Notes on a minibinder for a Halomonadaceae HEAT repeat protein

A tyrosine on a target helix was the landmark of this site, with a leucine one turn away and loops nearby carrying arginines, a glutamine and a second tyrosine. The target was a HEAT repeat domain-containing protein from Halomonadaceae, and the design was a helical minibinder of 87 residues. All structures and changes in binding described here were predicted by computation, and none was measured.

Target sequence: MKYFRVCWISLVLALGSAPLMALDLASLEAAQERAGIIERVSNLLADDSAAVRLAVFEEVMNGEDPLLRSMAMETALSSDDERLQTAGLRQLIHSRDFLVVELVEPTQASQAQAYTYSLYRELTLADLRINSATDEITGNFRTASVRNNDFVGQLTRGGLQIELKSHRRGNLHQYNCTLALNELSGVELAGVLDCSIGGQYTAEDNADGNSARLPVRIHLS

Starting binder: GLTKKEKEDIEKLLDLEDDLTDYEAWIKAAKLQESEAGRKLLAAVRATKARVKKAGADEIEELDKKVDALDKELNKVNKEHIAAKKQ

This is the structural model for those sequences.
Amino acid sequence: MKYFRVCWISLVLALGSAPLMALDLASLEAAQERAGIIERVSNLLADDSAAVRLAVFEEVMNGEDPLLRSMAMETALSSDDERLQTAGLRQLIHSRDFLVVELVEPTQASQAQAYTYSLYRELTLADLRINSATDEITGNFRTASVRNNDFVGQLTRGGLQIELKSHRRGNLHQYNCTLALNELSGVELAGVLDCSIGGQYTAEDNADGNSARLPVRIHLS
Amino acid sequence: GLTKKEKEDIEKLLDLEDDLTDYEAWIKAAKLQESEAGRKLLAAVRATKARVKKAGADEIEELDKKVDALDKELNKVNKEHIAAKKQ
């Protein structure tokens, strides 16, 4: 844009002011335009229509503006709209090299819980890939006792569900866990690691026998 | 660099170490060391793990057989422990 009409009112200041005046005016117009875009995007992310919120989120995330992308992500992860939450989680998975899953150490653990915690503490999901057509997630995981196993999972409504399998020799050590994370709060995604162990492993009389459930969370910030 | 055979051997040794780590975790969680049989098993698991960490490729077959024997002994000790607790 040439600024014909504005620039040459500035010519009254011909003595070294005109170029600085034109540059200053162009810089101020660019700043005002950017502030307008930021405000408009912010308003559209809060629109009454879910379709508008999703469309604006996706358009921002297709762009390369780091401020707008950060603003959109914060809005999505804090939203009570599960579709927008899901869109935010999808983008998070694309942007992260790894996710650390914190297991909550039980204070009065069953034998199955203590065993599960001992094996699965330090759980990290890495090399994450998501299929844009199906929302299937693949990657690998490692723990204190598992070096590198592949996993398959699914992006769900406002959450993640991931199958973690570990096989050792013999029936005693076949180990299958479901990581189900569905409690999004903007700063963390919380859920449960639910494991079943092959064979008969416990002397304790408990309702689940060879099963364990441990609370888990992923910190998002 | 490493040959395909050498990479496979390293992975086998690491898998043996993972098995032994799992056995130690179970013995502790189920408190199998409360019996003499459980204490002997825990000591054997730990000793075998130390050997695996120092092992070369020529020891893999022997150590694999040892780990198989420890797996069977763990199953036995675990079943005995459950039976004793039910009395």
């Amino acid at each position: 844009m040439k600024y014909f009409r504005v620039c040459w009112i500035s010519l009254v200041l011909a003595l070294g002011s005109a170029p600085l005046m034109a540059l200053d005016l162009a810089s101020l117009e660019a700043a005002q335009e950017r502030a307008g875009i930021i405000e408009r995007v912010s308003n559209l992310l809060a629109d009454d229509s879910a379709a508008v919120r999703l469309a604006v989120f996706e358009e921002v995330m297709n762009g390369e503006d780091p401020l707008l992308r950060s603003m959109a992500m914060e809005t999505a992860l804090s939203s009570d709209d599960e579709r927008l939450q899901t869109a935010g989680l999808r983008q998070l998975i694309h942007s992260r090299d790894f996710l650390v899953v914190e297991l909550v150490e039980p204070t009065q653990a069953s034998q199955a819980q203590a065993y599960t915690y001992s094996l699965y503490r330090e759980l990290t999901l890495a090399d994450l890939r998501i299929n844009s057509a199906t929302d299937e997630i693949t990657g690998n995981f490692r723990t204190a006792s598992v070096r590198n196993n592949d996993f398959v999972g699914q992006l769900t409504r406002g959450g993640l569900q991931i199958e973690l399998k570990s096989h050792r020799r013999g029936n005693l050590h076949q180990y299958n866990c479901t990581l189900a994370l569905n409690e999004l709060s903007g700063v963390e995604l919380a859920g449960v690691l639910d494991c079943s162990i092959g064979g008969q492993y416990t002397a304790e009389d408990n309702a689940d026998g060879n099963s364990a459930r441990l609370p888990v969370r992923i910190h998002l910030s | 660099g490493l040959t395909k055979k050498e990479k496979e051997d390293i992975e086998k040794l690491l898998d043996l170490e993972d098995d032994l780590t799992d056995y130690e975790a179970w013995i502790k969680a189920a408190k199998l060391q409360e019996s003499e049989a459980g204490r002997k098993l825990l000591a054997a698991v730990r000793a075998t793990k130390a050997r695996v960490k120092k092992a070369g490729a020529d020891e893999i077959e022997e150590l694999d057989k040892k780990v198989d024997a420890l797996d069977k002994e763990l199953n036995k000790v675990n079943k005995e422990h459950i039976a004793a607790k039910k009395q």

In the starting model, binder helix 1 laid A25, W26 and A29 against the landmark tyrosine, Y115, and hydrogen-bonded to it through D22. Earlier in that helix, E11, L14, D15 and D18 gathered around target R147. Binder D19 formed a salt bridge with target R169, as did D64 and D68 of helix 3, which continued past the target loop from Q200 to A203. Throughout, residues numbered above 100 are the target's and the rest are the binder's. Each step mutated the baseline, meaning the best design up to that point, and was compared with it.

Step 1 was D71N, in helix 3, and predicted affinity turned out higher. The aspartate had rested against target R169 without forming a salt bridge. The asparagine instead hydrogen-bonded to target H173 and Q200. An amide is about the size of a carboxylate but can donate hydrogen bonds as well as accept them, which probably suited these neighbours. Elsewhere, binder D22 gained a hydrogen bond to target Y201, and binder K85 came to lie against target E204. D71N entered the baseline.

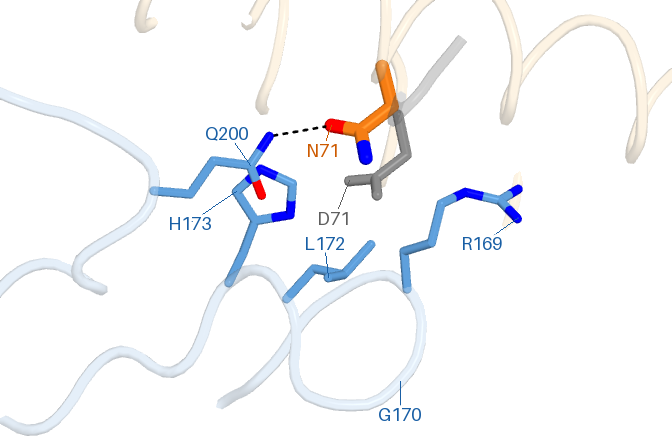
D71N among target R169, H173 and Q200, with the old side chain in gray, the new one in orange and the target's residues in blue. Dashes in these pictures mark polar contacts in a single prediction; the text goes by what most predictions agree on, which may be fewer bonds.

Step 2 grafted D22T and A30N onto the baseline and greatly loosened its modelled grip. D22 had hydrogen-bonded to target Y115 and Y201 while lying against Y115 and R168, whereas A30 had only grazed target Q111. The variant could not be placed reliably on the target, so its contacts were unknown. A neutral, branched threonine may have failed to link the tyrosines, but the two mutations were not tested apart. Neither was kept.

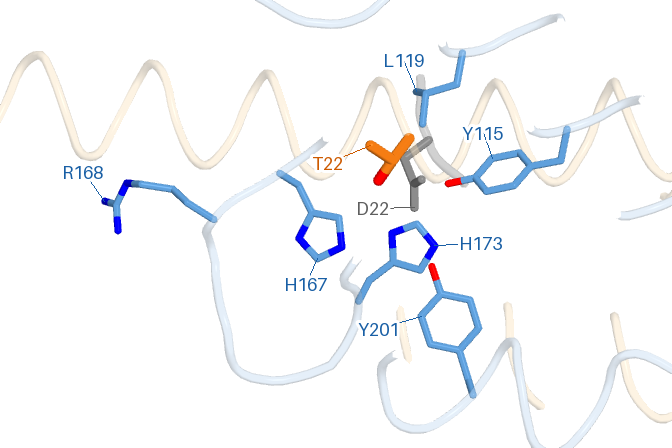
D22T with target Y115, L119, R168, H173 and Y201.

In step 3, the K28E mutation in helix 1 helped predicted binding. Neither the lysine nor the glutamate held a lasting contact with the target, so contacts did not explain the gain. One possibility was that a more negative binder better complemented an arginine-rich site at a distance. The baseline now carried K28E and D71N.

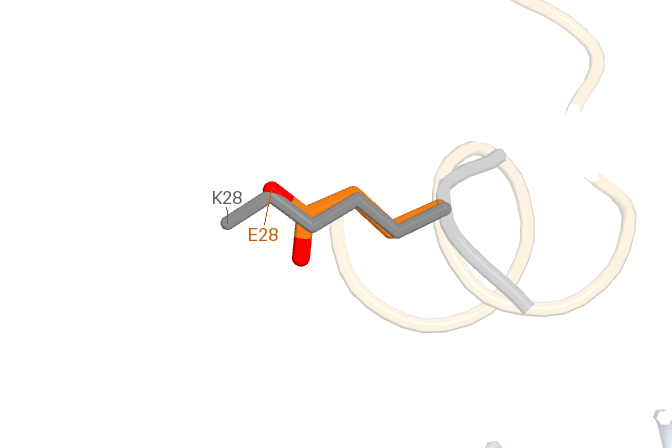
K28E on the binder, with no target residue near enough to be drawn.

Step 4 tried D22L, and the variant's computed affinity was far lower than the baseline's. No dependable bound arrangement emerged. Leucine branches at the same atom as aspartate and has a similar outline, but it cannot accept hydrogen bonds from target Y115 and Y201, and it offers no negative charge beside R168. As a single mutation, it suggested that this spot needed the carboxylate's chemistry as well as its shape. D22 stayed.

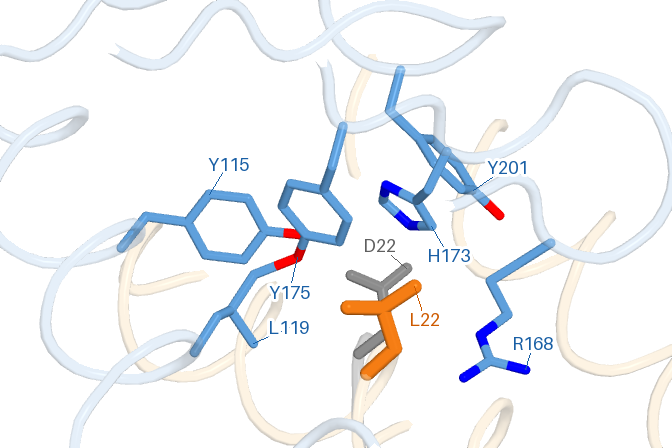
D22L with target Y115, L119, R168, Y175 and Y201.

Step 5 combined D19E with N71D, which made the predicted interaction much weaker than the baseline's. The longer E19 kept the salt bridge to target R169, hydrogen-bonded to its backbone and also reached R168. Position 71, an aspartate again, gave up its hydrogen bond to target Q200 and returned to R169. Binder D22 gained a salt bridge to R168 and contact with L119 but lost its bond to Y201, while W26 parted from target A203 and K85 from target E204. Much of this reversed step 1, making N71D a likely contributor, though D19E could not be cleared. Both were dropped.

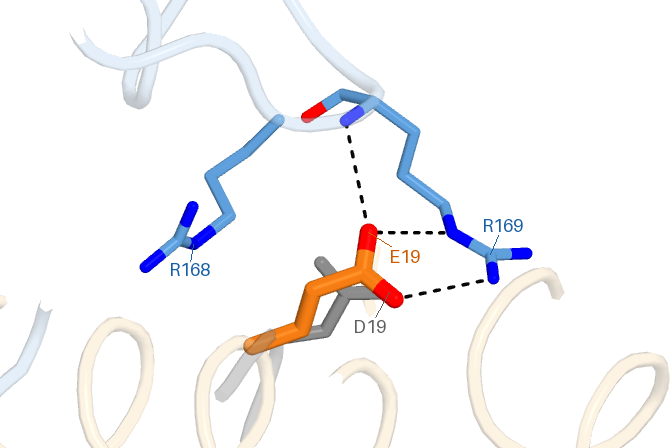
D19E beside target R168 and R169.

After D15Y and A30L in step 6, modelled affinity came out far lower. D15 had formed a salt bridge with target R147, and the tyrosine found no stable partner. L30 only brushed target Q111 and T202. The binder also shifted on the site: T21 met target S145, and W26 met H173 and hydrogen-bonded to Y175, while the links from E11 to R147, D22 to Y201 and A25 to L119 disappeared. Either the lost charge or the added bulk could have moved it, and the new contacts apparently did not compensate. The baseline stood.

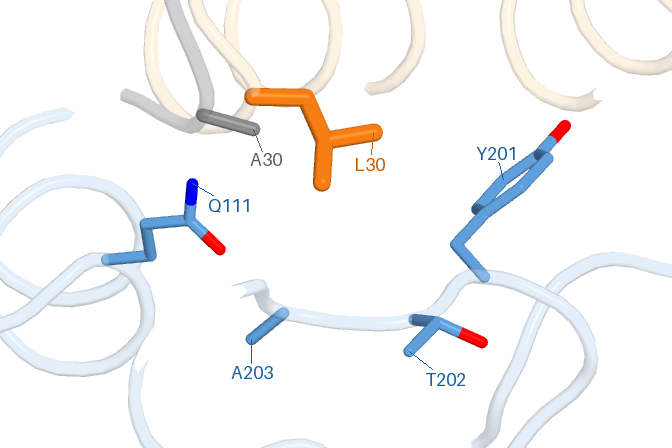
A30L with target Q111, Y201, T202 and A203.

Adding A29I and N71H in step 7 sharply loosened the binder's predicted hold. A29 had sat against target A114 and Y115, and N71 had hydrogen-bonded to target Q200. The variant's position was too uncertain for new contacts to be read. Isoleucine may have crowded the target helix, or the histidine ring may have been a poor geometric substitute for the amide. The effects could not be separated, and both mutations were discarded.

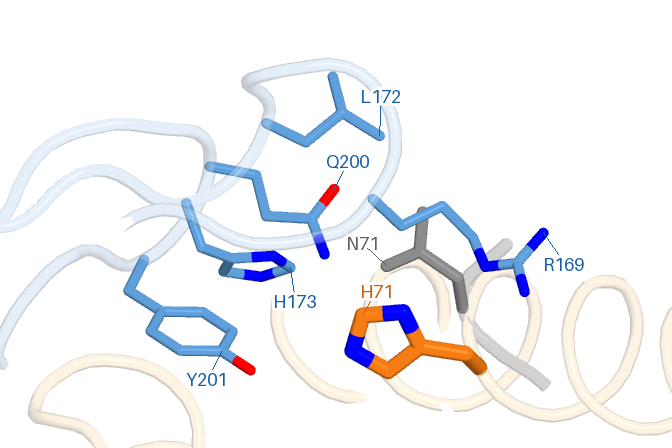
N71H, overlaid on the earlier design's pose, with target R169, L172, H173, Q200 and Y201.

In step 8, E11D hurt predicted binding. The glutamate had formed a salt bridge with target R147, which the aspartate scarcely reached. The charge was the same and the side chain one methylene shorter, so lost reach was the likely cause in this baseline. E11 was retained.

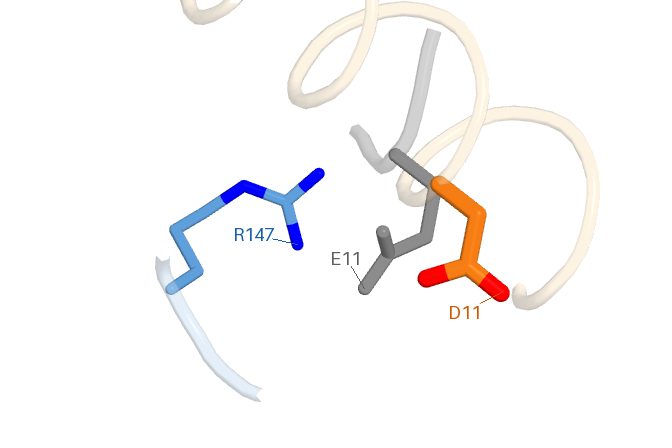
E11D near target R147.

Step 9 introduced D22P, and computed affinity fell far below that of the baseline. The model gave no trustworthy complex. Proline has nothing to replace the aspartate's hydrogen bonds to target Y115 and Y201, and it tends to distort a helix. Distortion may have added to the damage, but the helix-friendly leucine had also fared badly, so the missing carboxylate was the simpler shared explanation. The mutation was not kept.

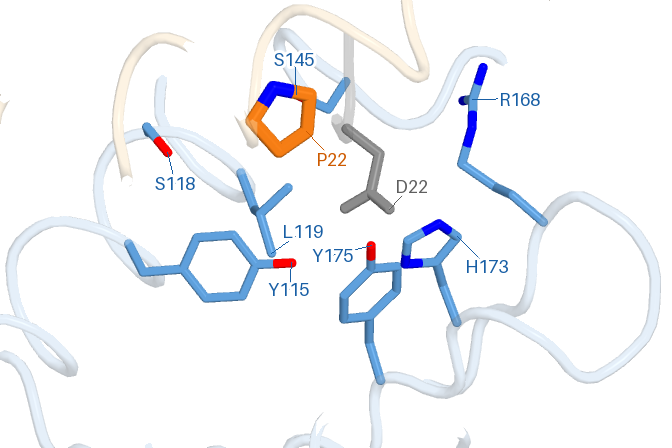
D22P with target Y115, S118, L119, R168 and H173.

Relative to the baseline, A30R and D68S in step 10 made the modelled interaction much weaker. A30 had been only marginally in touch with target Q111, and D68 with target R169, and the variant had no reliable placement. Such light contacts did not account for so large a loss. Both mutations made the binder more positive, which might have been unfavorable near the target's arginines. Both were set aside.

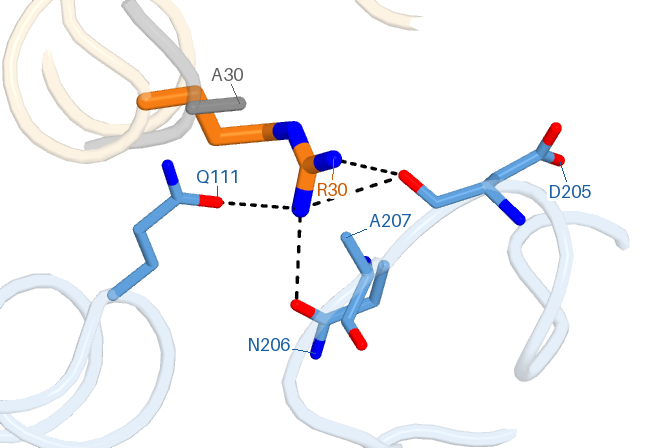
A30R with target Q111, D205, N206 and A207.

Step 11 was W26Y, after which predicted affinity proved much lower. The tryptophan had spread across target Y115, Y201, T202 and A203, joining the helix side of the site to the loop side. The tyrosine still lay against Y115 and Y201 and added a hydrogen bond to Q111, but it no longer covered T202 or A203. Binder A30 settled against Q111, while N75 stopped packing against target Q200. The broad indole surface was probably worth more than the new polar contact, and W26 stayed.

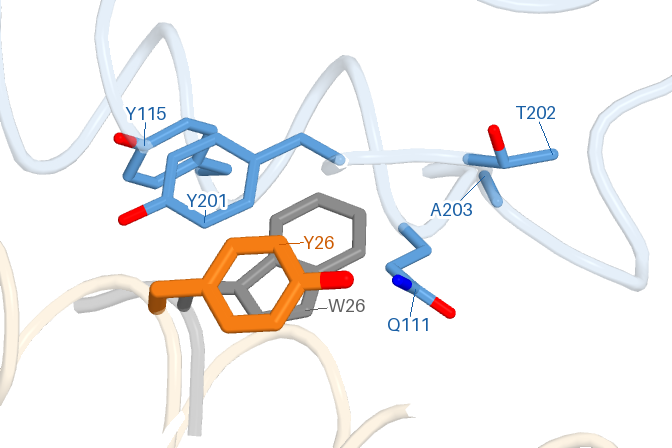
W26Y with target Q111, Y115, Y201, T202 and A203.

Step 12 placed A25I on the baseline and greatly weakened its computed grip. The alanine's methyl group had nestled against target Y115 and L119, and with isoleucine no convincing bound position was found. Those hydrophobic neighbours might seem to invite a larger group, but the helices probably approached too closely to admit a branched side chain. The alanine was kept.

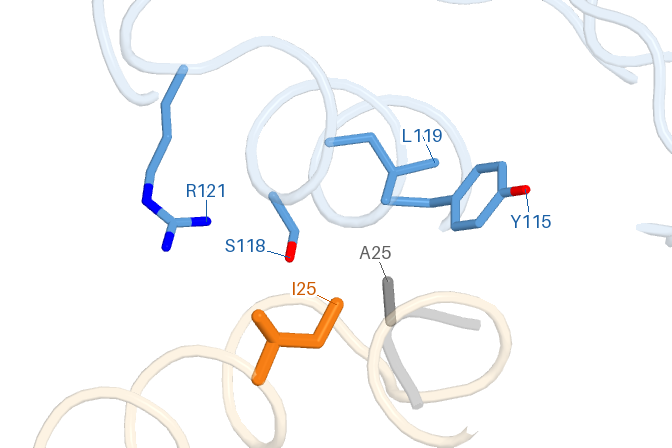
A25I, overlaid on the earlier design's pose, with target Y115, S118, L119 and R121.

In step 13, D19W with D68Q badly hurt predicted binding. D19 had lain along target R169 and formed a salt bridge with it, and D68 had been at the edge of the same arginine. The variant's contacts could not be established. The pair removed negative charge around R169 and added a bulky ring, and either effect could have been responsible. The baseline was unchanged.

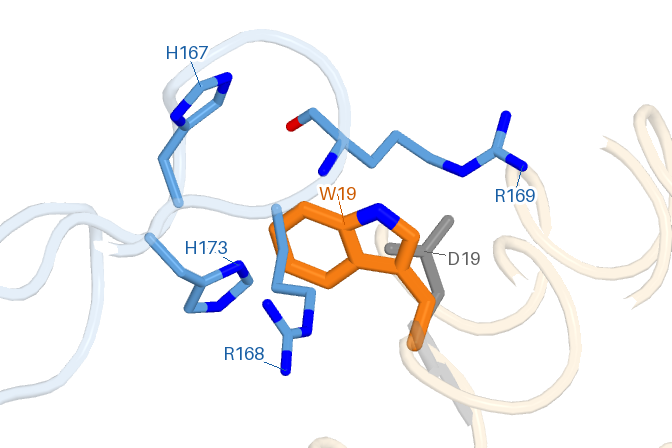
D19W, overlaid on the earlier design's pose, with target H167, R168, R169 and H173.

The L14Q variant of step 14 had a much lower modelled affinity than the baseline. Glutamine still rested on target R147, as leucine had. Elsewhere, however, binder E11 lost its salt bridge to R147, W26 its contact with A203 and N71 its hydrogen bond to Q200, while D22 picked up contact with H173. A nonpolar side chain may have given the arginine a better surface to lie on, though the distant losses had no obvious explanation. L14Q was dropped.

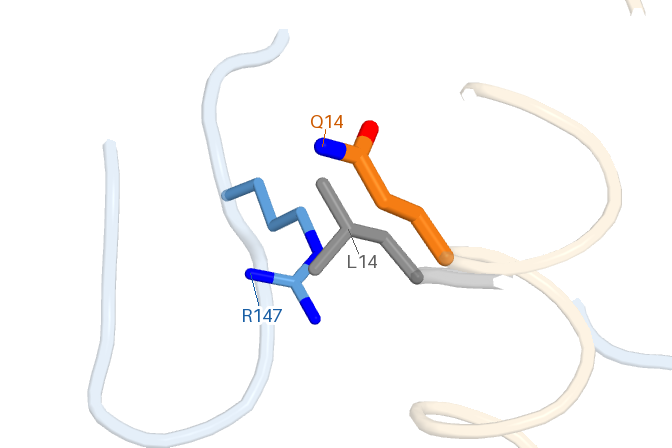
L14Q beside target R147.

Step 15 paired L14F with N75G, and the predicted interaction became stronger than the baseline's. F14 lay against target R147, whose acidic partners changed: binder E17 gained a salt bridge, while E11 and D15 lost theirs. G75 gave up the asparagine's hydrogen bond and nearly all its contact with target Q200, but binder N71 added a backbone hydrogen bond to that residue. An aromatic ring can interact favorably with an arginine's flat, charged end, and glycine may have let helix 3 settle nearer the loop. Neither mutation was tested alone, so neither could take the credit. Both joined K28E and D71N in the baseline.

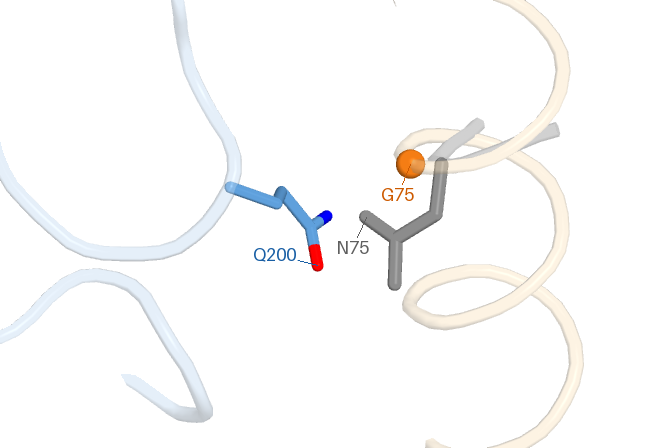
N75G beside target Q200.

Following D22Y and D64Y in step 16, computed affinity turned out far lower. D22 had linked target Y115 and Y201, and D64 had formed a salt bridge with target R169. With large neutral rings at both positions, the binder had no well-defined place on the target. This agreed with the other replacements of D22, although D64Y may have contributed. Neither was carried forward.

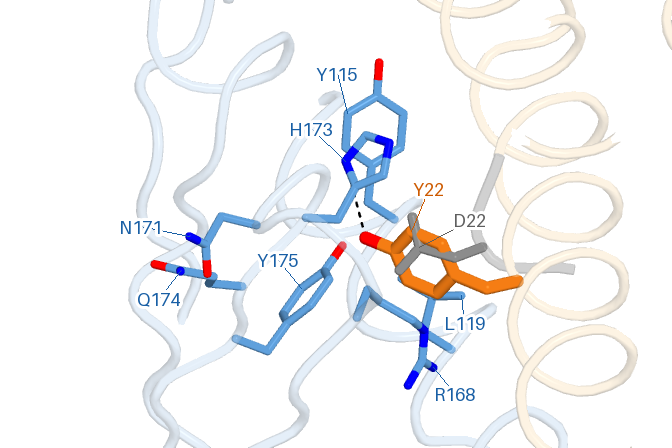
D22Y with target Y115, L119, R168, H173 and Y175.

Step 17 grafted Q33P onto the baseline and left its predicted grip about the same. Position 33 lay in a binder loop, where neither side chain engaged the target consistently. Binder I82 gained contact with target A203, and K86 a salt bridge with target D205, without evident benefit. The loop seemed to tolerate proline, but the baseline kept Q33.

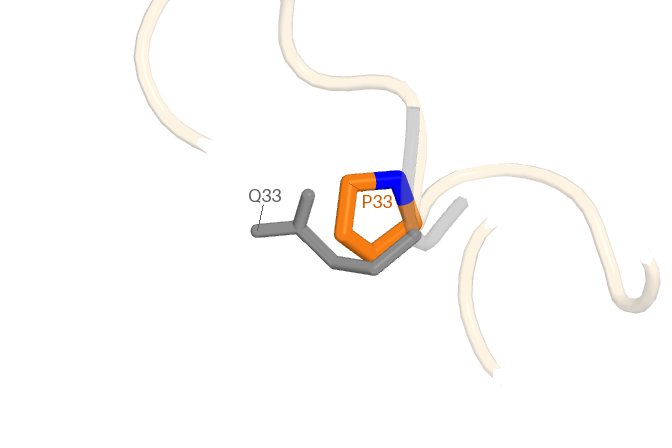
Q33P on the binder, with no target residue close enough to appear.

In step 18, the N78V mutation in helix 3 severely hurt modelled binding. The asparagine had only skimmed target Q200, Y201 and T202, yet the valine variant could not be positioned with any certainty. The old contacts did not explain a loss of this size. Valine's branching close to the backbone may have suited neither the helix nor the polar loop opposite. N78 stayed.

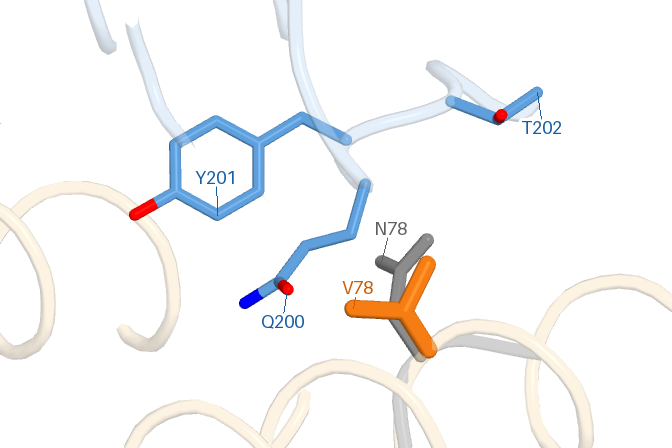
N78V, overlaid on the earlier design's pose, with target Q200, Y201 and T202.

The best design was the one from step 15, carrying L14F, K28E, D71N and N75G. It was predicted to bind far better than the starting design, and its interface was modelled with confidence.

Final binder: GLTKKEKEDIEKLFDLEDDLTDYEAWIEAAKLQESEAGRKLLAAVRATKARVKKAGADEIEELDKKVDALNKELGKVNKEHIAAKKQ

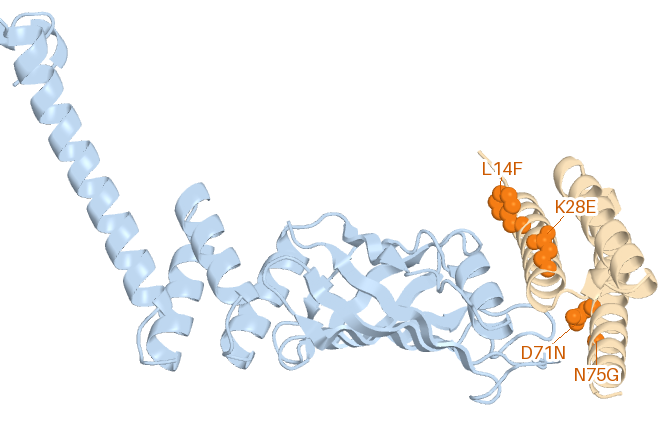
The whole final complex, with the target in pale blue, the binder in pale orange and the side chains that differ from the start as orange spheres.

Taken together, the predictions favored a binder whose helix 1 fitted closely around target Y115. That meant an aspartate at binder position 22 to hydrogen-bond with Y115 and Y201, a tryptophan at 26 to span from Y115 to A203, and a small alanine at 25. Alanine probably also suited 29, though it was changed only in a pair. At target R147 they favored a nonpolar residue at 14, phenylalanine in the best design, among acids able to reach the arginine, finally E17 and D18. Target R169 was served by the binder's D19 and D64. On helix 3, a neutral asparagine at 71 suited target Q200, and glycine at 75 was favored in company with F14. Glutamate was preferred to lysine at 28 despite making no lasting contact.

The predictions argued against replacing D22, enlarging A25, shrinking W26, putting a polar amide at 14 or valine at 78, and shortening E11 while it bridged to R147. Paired mutations that removed acids facing the target's arginines also fared poorly, although the blame could not be assigned to one residue. New contacts alone were an unreliable guide, since several variants gained some and were still predicted to bind much more weakly.